# Substitutions in a minibinder against an Hsp90 activator homologue

Our target was the Activator of Hsp90 ATPase homologue 1/2-like C-terminal domain-containing protein from Actinomycetes.

Target sequence: MTARTLIRSSFTLERDYRAPPERAFQAFADPATKALWFGGPADEWEDLGTGLDFREGGHEYNEGRFHKNDIVSRFDAYYHEITPNERIVYNYEMRINGEKLSVSLASIEFAPNGTGTHLTLSEYGVFFDELDDPRGRELGTIDLLDSLGRLLDA

Starting minibinder, 74 residues: MKFSELSREERARVLSILRKLFREIAKERGINPDDFPELFYTTRFYAFAISTFDEVVEKYGDNPTEEDFLEFLQ

Predicted starting complex, target first:
Amino acid sequence: MTARTLIRSSFTLERDYRAPPERAFQAFADPATKALWFGGPADEWEDLGTGLDFREGGHEYNEGRFHKNDIVSRFDAYYHEITPNERIVYNYEMRINGEKLSVSLASIEFAPNGTGTHLTLSEYGVFFDELDDPRGRELGTIDLLDSLGRLLDA
Amino acid sequence: MKFSELSREERARVLSILRKLFREIAKERGINPDDFPELFYTTRFYAFAISTFDEVVEKYGDNPTEEDFLEFLQ
């Protein structure tokens, strides 16, 4: 029996950060800063490598191994449009142990909010063959944006 | 037979069964699955699926049925 299905999902998340747009944007643009918030906890994850070529046509990857099982998670992103301090548009793929689970289109907008930032993140994703469920993707993204807030507003 | 030896189609079937059964069991126990995203989608769910499949095969033999998974999880 083949579970050849395609689940489609979209979500939009909004966050207010005390940091100004330039600093919030830099947290996505600078590899050293992104490494501080973009990823799983170090006591559960071994870092297998990251790379960030932050430019239109650039590629980003983030690969980690879950300590309790030999499970390798891989994120690969491809940047389509970057407007400094204002907007980022990219697609990304997720894989576990080499198997592609999903492909998503994402956009992030940074707007002034007083001295801080109003961030809007929107995603549209397709999820292959019931290998993954989009509900966890949204919740995991919420966790990442909250982690970003702890970094920016610390 | 181990989870890692399954084909893509077999892994998808096992994951689908386990997601279904886990949601049913959580609801029976008054637990909202959306409050525990690690139990559905993440590397932790894959770890759960790998462990469960391997144990079910150990107990019930190769080619376990959905009923075998359900009995094991109860």

Every structure and binding outcome here came from computational prediction, and none was measured.

## 1. R8→Y + Y46→G

We began with R8→Y + Y46→G in the binder, and predicted binding was reduced relative to the start, our first parent sequence. R8, in helix 1, had formed salt bridges with target E99 and D129, while Y46, in helix 2, had rested against target I96 and L101. Losing either the charge or the ring could have hurt, but the mutant could not be placed reliably on the target, so its contacts were unknown.

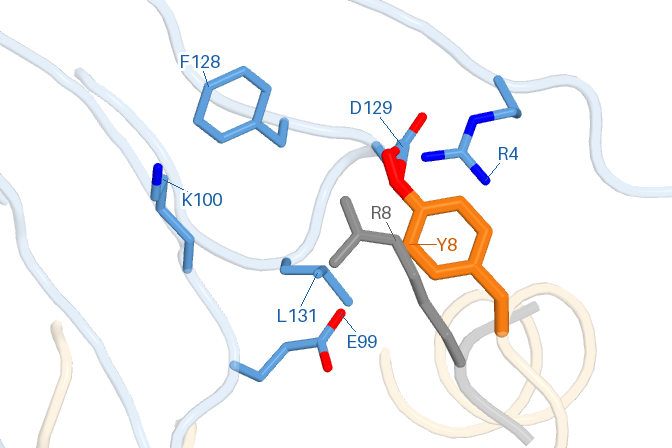
R8→Y near target R4, E99 and D129, with the old side chain gray, the new one orange and target residues blue. Here and below, any dashes link polar atoms that lie close in one sampled model; the discussion ignores those that don't recur across predictions.

## 2. A12→L + A47→L

Next came A12→L + A47→L, which finished behind the parent sequence in the prediction. Binder A12 had touched target L131, and A47 had touched target N69. Perhaps one of the leucines fitted poorly, but without a trustworthy model of this complex we could not tell.

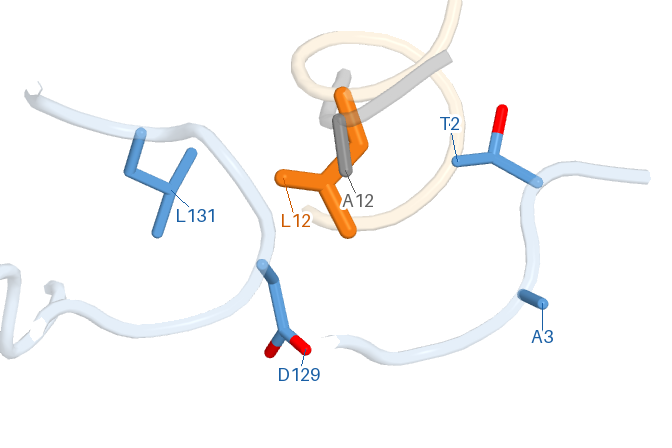
A12→L beside target T2, D129 and L131.

## 3. R19→K + D34→S

With R19→K + D34→S, predicted binding was essentially unchanged. R19 had hydrogen-bonded to the target backbone at E130 and L131 and lain against D132 and D133; lysine kept only the bond to E130. Serine gave up the salt bridge from D34 to target R135. The contacts did not explain why these losses cost so little. As with every tie, we kept the parent sequence.

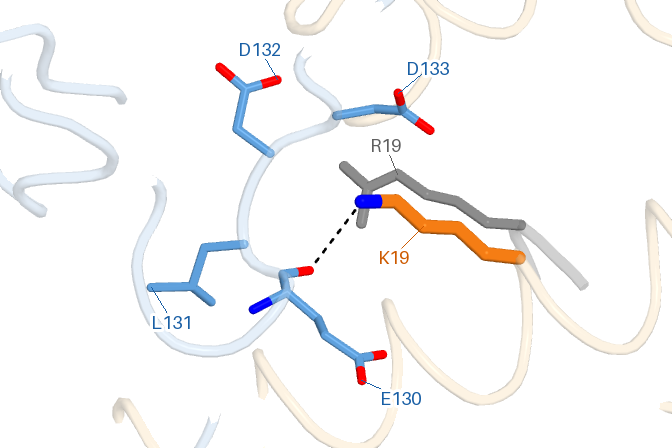
R19→K along target E130, L131, D132 and D133.

## 4. F40→R

The single substitution F40→R increased predicted affinity greatly. In the binder's loop, phenylalanine had only grazed target R135. Arginine lay against target L139, hydrogen-bonded to its backbone and formed a salt bridge with D143. Why might that suit this spot? Arginine has a hydrocarbon stem and a positive tip, so it can serve both a leucine and a nearby acid on the target helix. This mutant became the parent sequence.

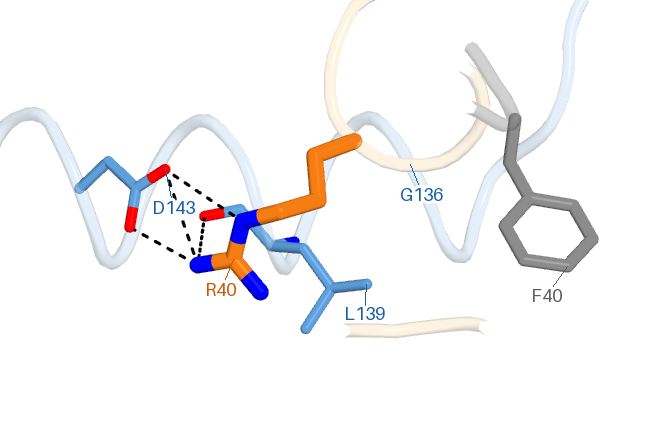
F40→R near target G136, L139 and D143, with the old binder laid onto the new pose.

## 5. A47→I

A47→I, in helix 2, came out level with the parent sequence in the prediction. Isoleucine retained alanine's contacts with target F66 and K68 and its backbone hydrogen bond to N69, and it also reached I71. However, binder T43 lost target W45, R44 lost target F66, and R40 lost its hydrogen bond to target L139. Gains and losses may have cancelled, and we kept alanine.

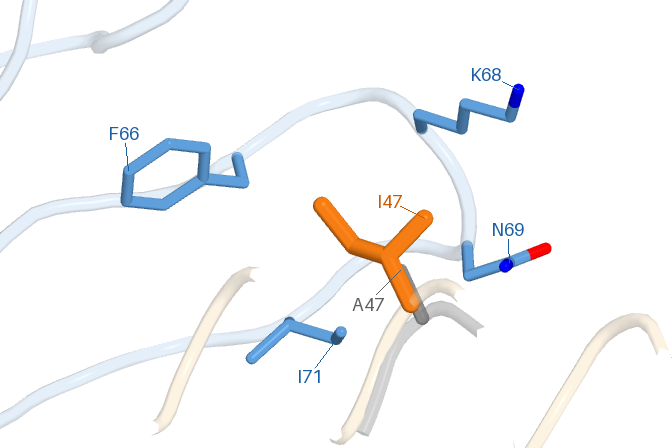
A47→I among target F66, K68, N69 and I71.

## 6. R8→L + L39→K

The mutant R8→L + L39→K was far inferior by the score. L8 leaned on target E99 and L131 but could not replace arginine's salt bridges to E99 and D129. In the loop, K39 gained a salt bridge to target D133, which leucine had merely brushed. Removing a positive charge from an acidic patch was a plausible cause, although the lysine could also have contributed.

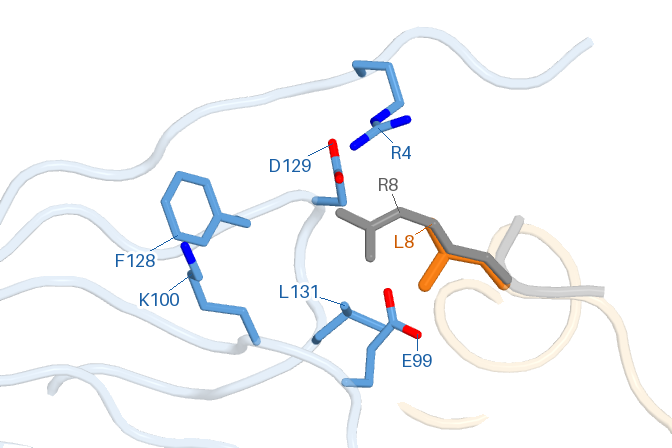
R8→L facing target E99, D129 and L131.

## 7. Y41→F

Y41→F left predicted binding about the same, and the parent sequence stayed. Without its hydroxyl, this loop residue lost a hydrogen bond to target D143 and had no lasting contact with the target. That bond therefore seemed dispensable, perhaps because binder R40 already paired with the same acid.

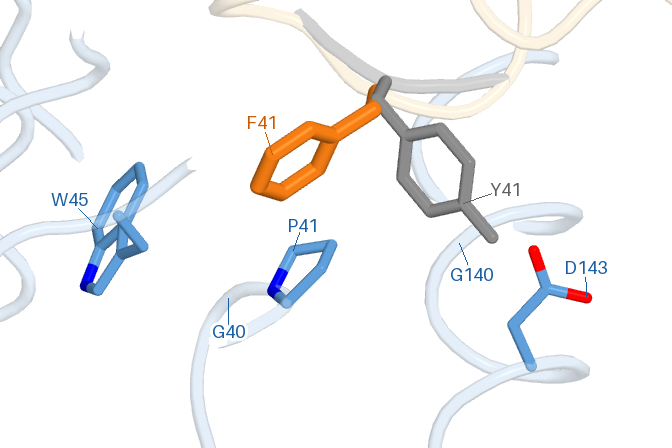
Y41→F near target W45, G140 and D143.

## 8. R8→Q + L15→F

For R8→Q + L15→F, both in helix 1, predicted affinity decreased. Glutamine hydrogen-bonded to target E99, but the salt bridges to E99 and D129 were gone. F15 sat against target L131, as leucine had. The result again fitted a preference for positive charge at position 8, though we could not exclude a cost from the larger ring at 15.

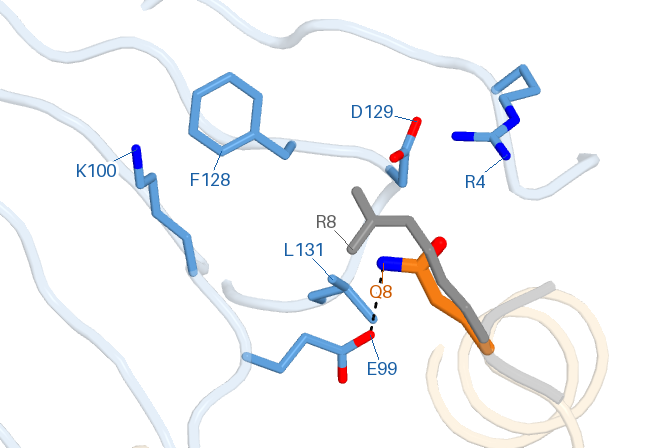
R8→Q beside target E99, D129 and L131.

## 9. Y41→G + I50→Q

Then came Y41→G + I50→Q, and predicted binding was improved. Glycine exchanged tyrosine's bond to target D143 for a hydrogen bond between its own backbone and that of target G136. In helix 2, Q50 kept isoleucine's contact with target I71 and added a hydrogen bond to the backbone of N69. Glycine's flexibility may have let the loop settle closer, and the amide may have suited this partly polar site. Neither was tested alone, and we carried both forward.

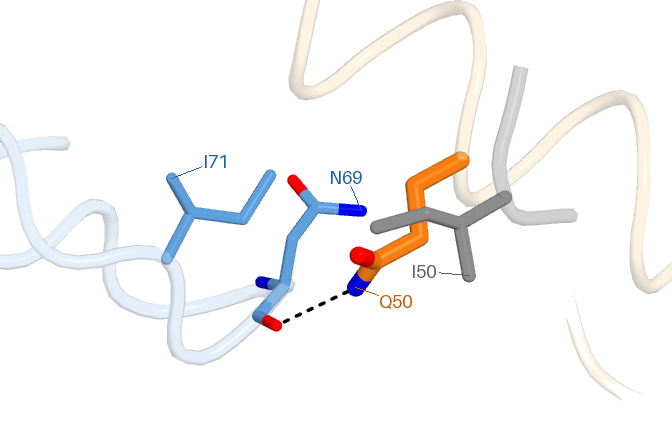
I50→Q next to target N69 and I71.

## 10. S16→V + A47→I

S16→V + A47→I came out ahead in the prediction and became the parent sequence. In helix 1, valine pressed against target E130, which serine had scarcely reached. I47 kept the backbone bond to target N69 and extended its nonpolar contacts from F66 to W45 and I71, a natural setting for a branched hydrocarbon. Recall that A47→I alone had made no difference in mutant 5. The gain could thus have come from valine, from isoleucine in its changed surroundings, or from both.

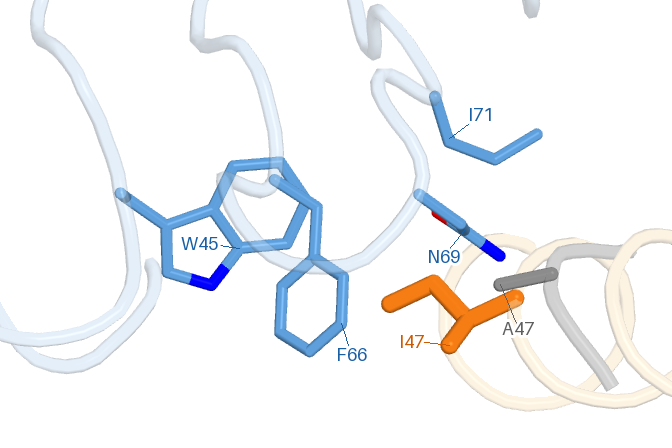
A47→I among target W45, F66, N69 and I71.

## 11. R19→Y + R40→N

With R19→Y + R40→N, predicted affinity decreased sharply. Y19 still touched target D133, and N40 still touched target L139, but the arginines' salt bridges to D132 and D143, respectively, had disappeared. Contact without charge was apparently not enough, although we could not divide the loss between the two sites.

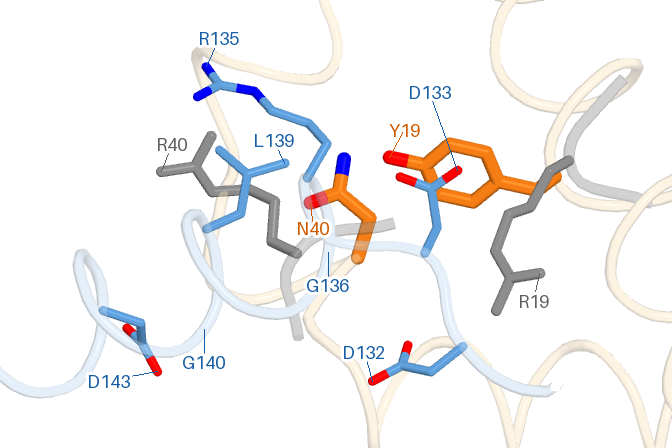
R19→Y and R40→N with target D132, D133, L139 and D143.

## 12. R23→Y

R23→Y, in helix 1, was neither superior nor inferior by the score, and was not retained. Arginine had formed a salt bridge with target D133, whereas tyrosine only skimmed R135. So salt bridges did not all seem equally valuable; an exposed one can gain little over leaving both charges in water.

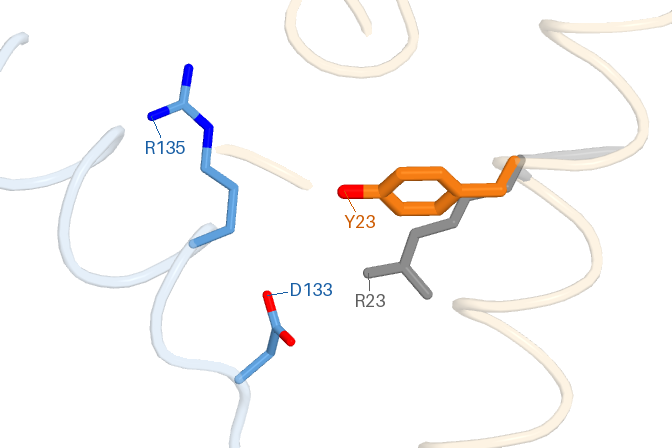
R23→Y near target D133 and R135.

## 13. R19→K + R40→F

The pair R19→K + R40→F fell far behind the parent sequence in the prediction. Lysine formed a salt bridge with target D133 in place of arginine's with D132. Phenylalanine lost the bridge to target D143 and hardly met G136 and L139. Its neighbours lost contacts too: binder G41 no longer bonded to target G136, and T42 left target M94 and I96. That suggested a disturbance running from the loop into helix 2.

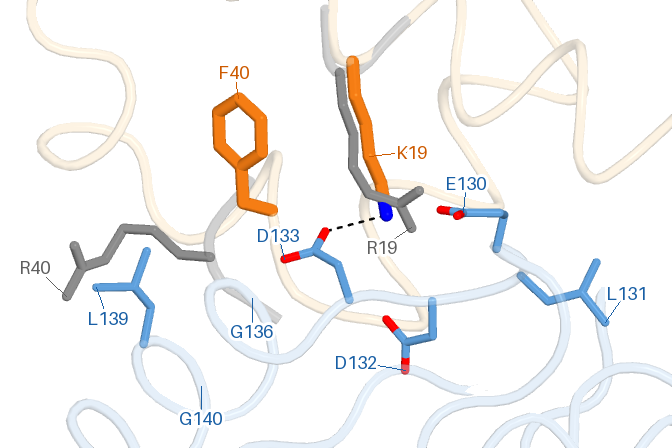
R19→K and R40→F with target D132, D133, G136 and L139.

## 14. R8→K + Y46→W

Predicted binding was about unchanged by R8→K + Y46→W, so the parent sequence stood. Lysine kept the salt bridge to target D129, though not the one to E99. Tryptophan reproduced tyrosine's contacts with target I96, L101 and L131, including the hydrogen bond to the L131 backbone, and added I71. Both substitutions preserved the kind of side chain, which probably explained the tolerance.

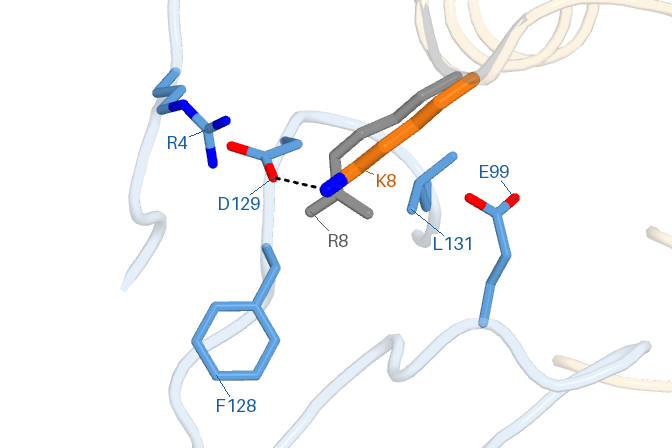
R8→K facing target E99, D129 and L131.

## 15. R40→F

R40→F on its own reduced predicted binding. The salt bridge to target D143 vanished, as did binder G41's bond to target G136 and R19's bridge to target D132. New contacts from binder P37 to the target helix evidently did not compensate. The drop was smaller than in mutant 13, hinting that R19→K had carried a cost there, despite being tolerated in the earlier setting of mutant 3.

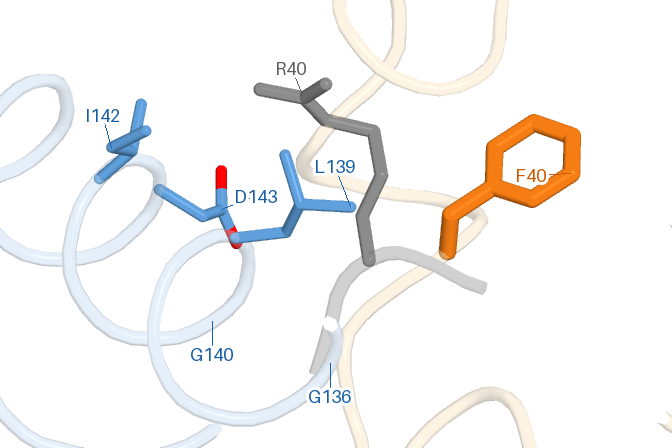
R40→F beside target G136, L139 and D143.

## 16. E9→D

E9→D tied with the parent sequence in the prediction and was set aside. Both acids made only glancing contact with target T2, so shortening this helix 1 side chain presumably had little to disturb.

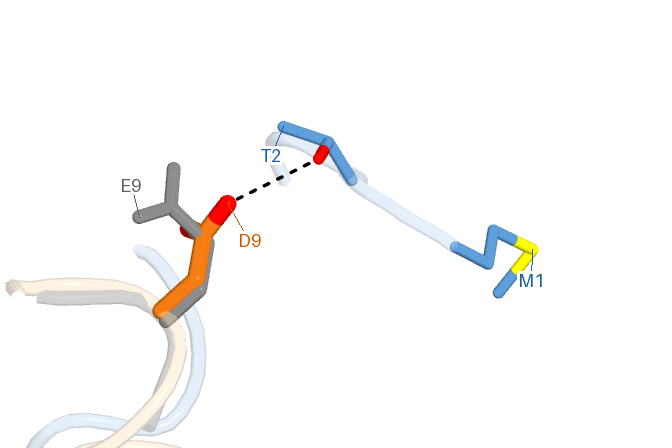
E9→D near target M1 and T2.

## 17. L39→Q + Y46→I

The mutant L39→Q + Y46→I was inferior by the score. Q39, like leucine, stayed at the fringe of the interface. I46 held on to target I96 but lost L101, L131 and the hydrogen bond to the L131 backbone, while binder T42 parted from target M94 and I96. The shorter reach at 46 seemed the likelier cause, though it was not isolated.

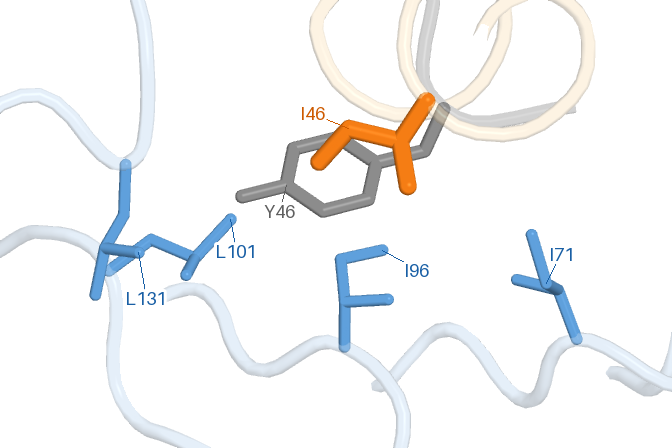
Y46→I among target I71, I96, L101 and L131.

## 18. L15→F + D34→Y

With L15→F + D34→Y, predicted binding was greatly reduced. In the loop, Y34 hydrogen-bonded to target D133 and lay against R135 and L139, but lacked aspartate's salt bridge to R135. F15 kept leucine's contact with target L131. Since mutant 3 had lost that same bridge without penalty, added bulk at either position was a reasonable suspect, but the contacts did not account for so large a drop.

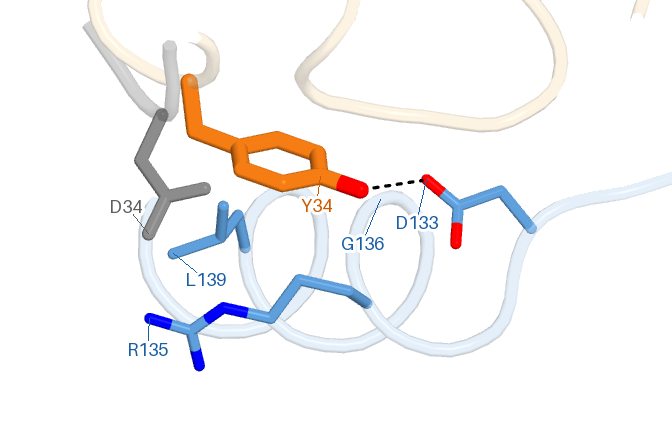
D34→Y beside target D133, R135 and L139.

## The best design and what the predictions favored

Mutant 10 was the best overall and came out far ahead of the start in the prediction, with a confidently modelled interface. It carried S16→V + F40→R + Y41→G + A47→I + I50→Q.

Final sequence: MKFSELSREERARVLVILRKLFREIAKERGINPDDFPELRGTTRFYIFAQSTFDEVVEKYGDNPTEEDFLEFLQ

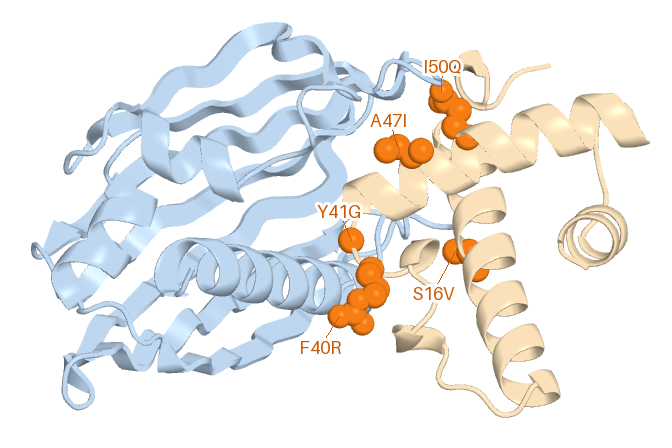
The whole final complex, with the target pale blue, the binder pale orange and side chains that differ from the start as orange spheres.

So what did this target want? Above all, the predictions favored arginine at binder position 40, lying along target L139 and pairing with D143; single substitutions in both directions supported it. Paired substitutions pointed to arginine or lysine at 8, facing target E99 and D129, and to arginine at 19, beside target D132 and D133.

Along helix 2, they favored a large aromatic hydrogen-bond donor at 46, covering target I96, L101 and L131. Glycine at 41 and glutamine at 50, both bonding to the target backbone, helped as a pair. So did valine at 16 and isoleucine at 47, the latter against target W45, F66 and I71. Positions 9 and 23 tolerated the changes tried.

Finally, the predictions argued against phenylalanine at 40. With less certainty, because the substitutions came in pairs, they also argued against neutral residues at 8 and 19, asparagine at 40, smaller side chains at 46, leucines together at 12 and 47, polar replacements for L39, and aromatic rings at 15 and 34.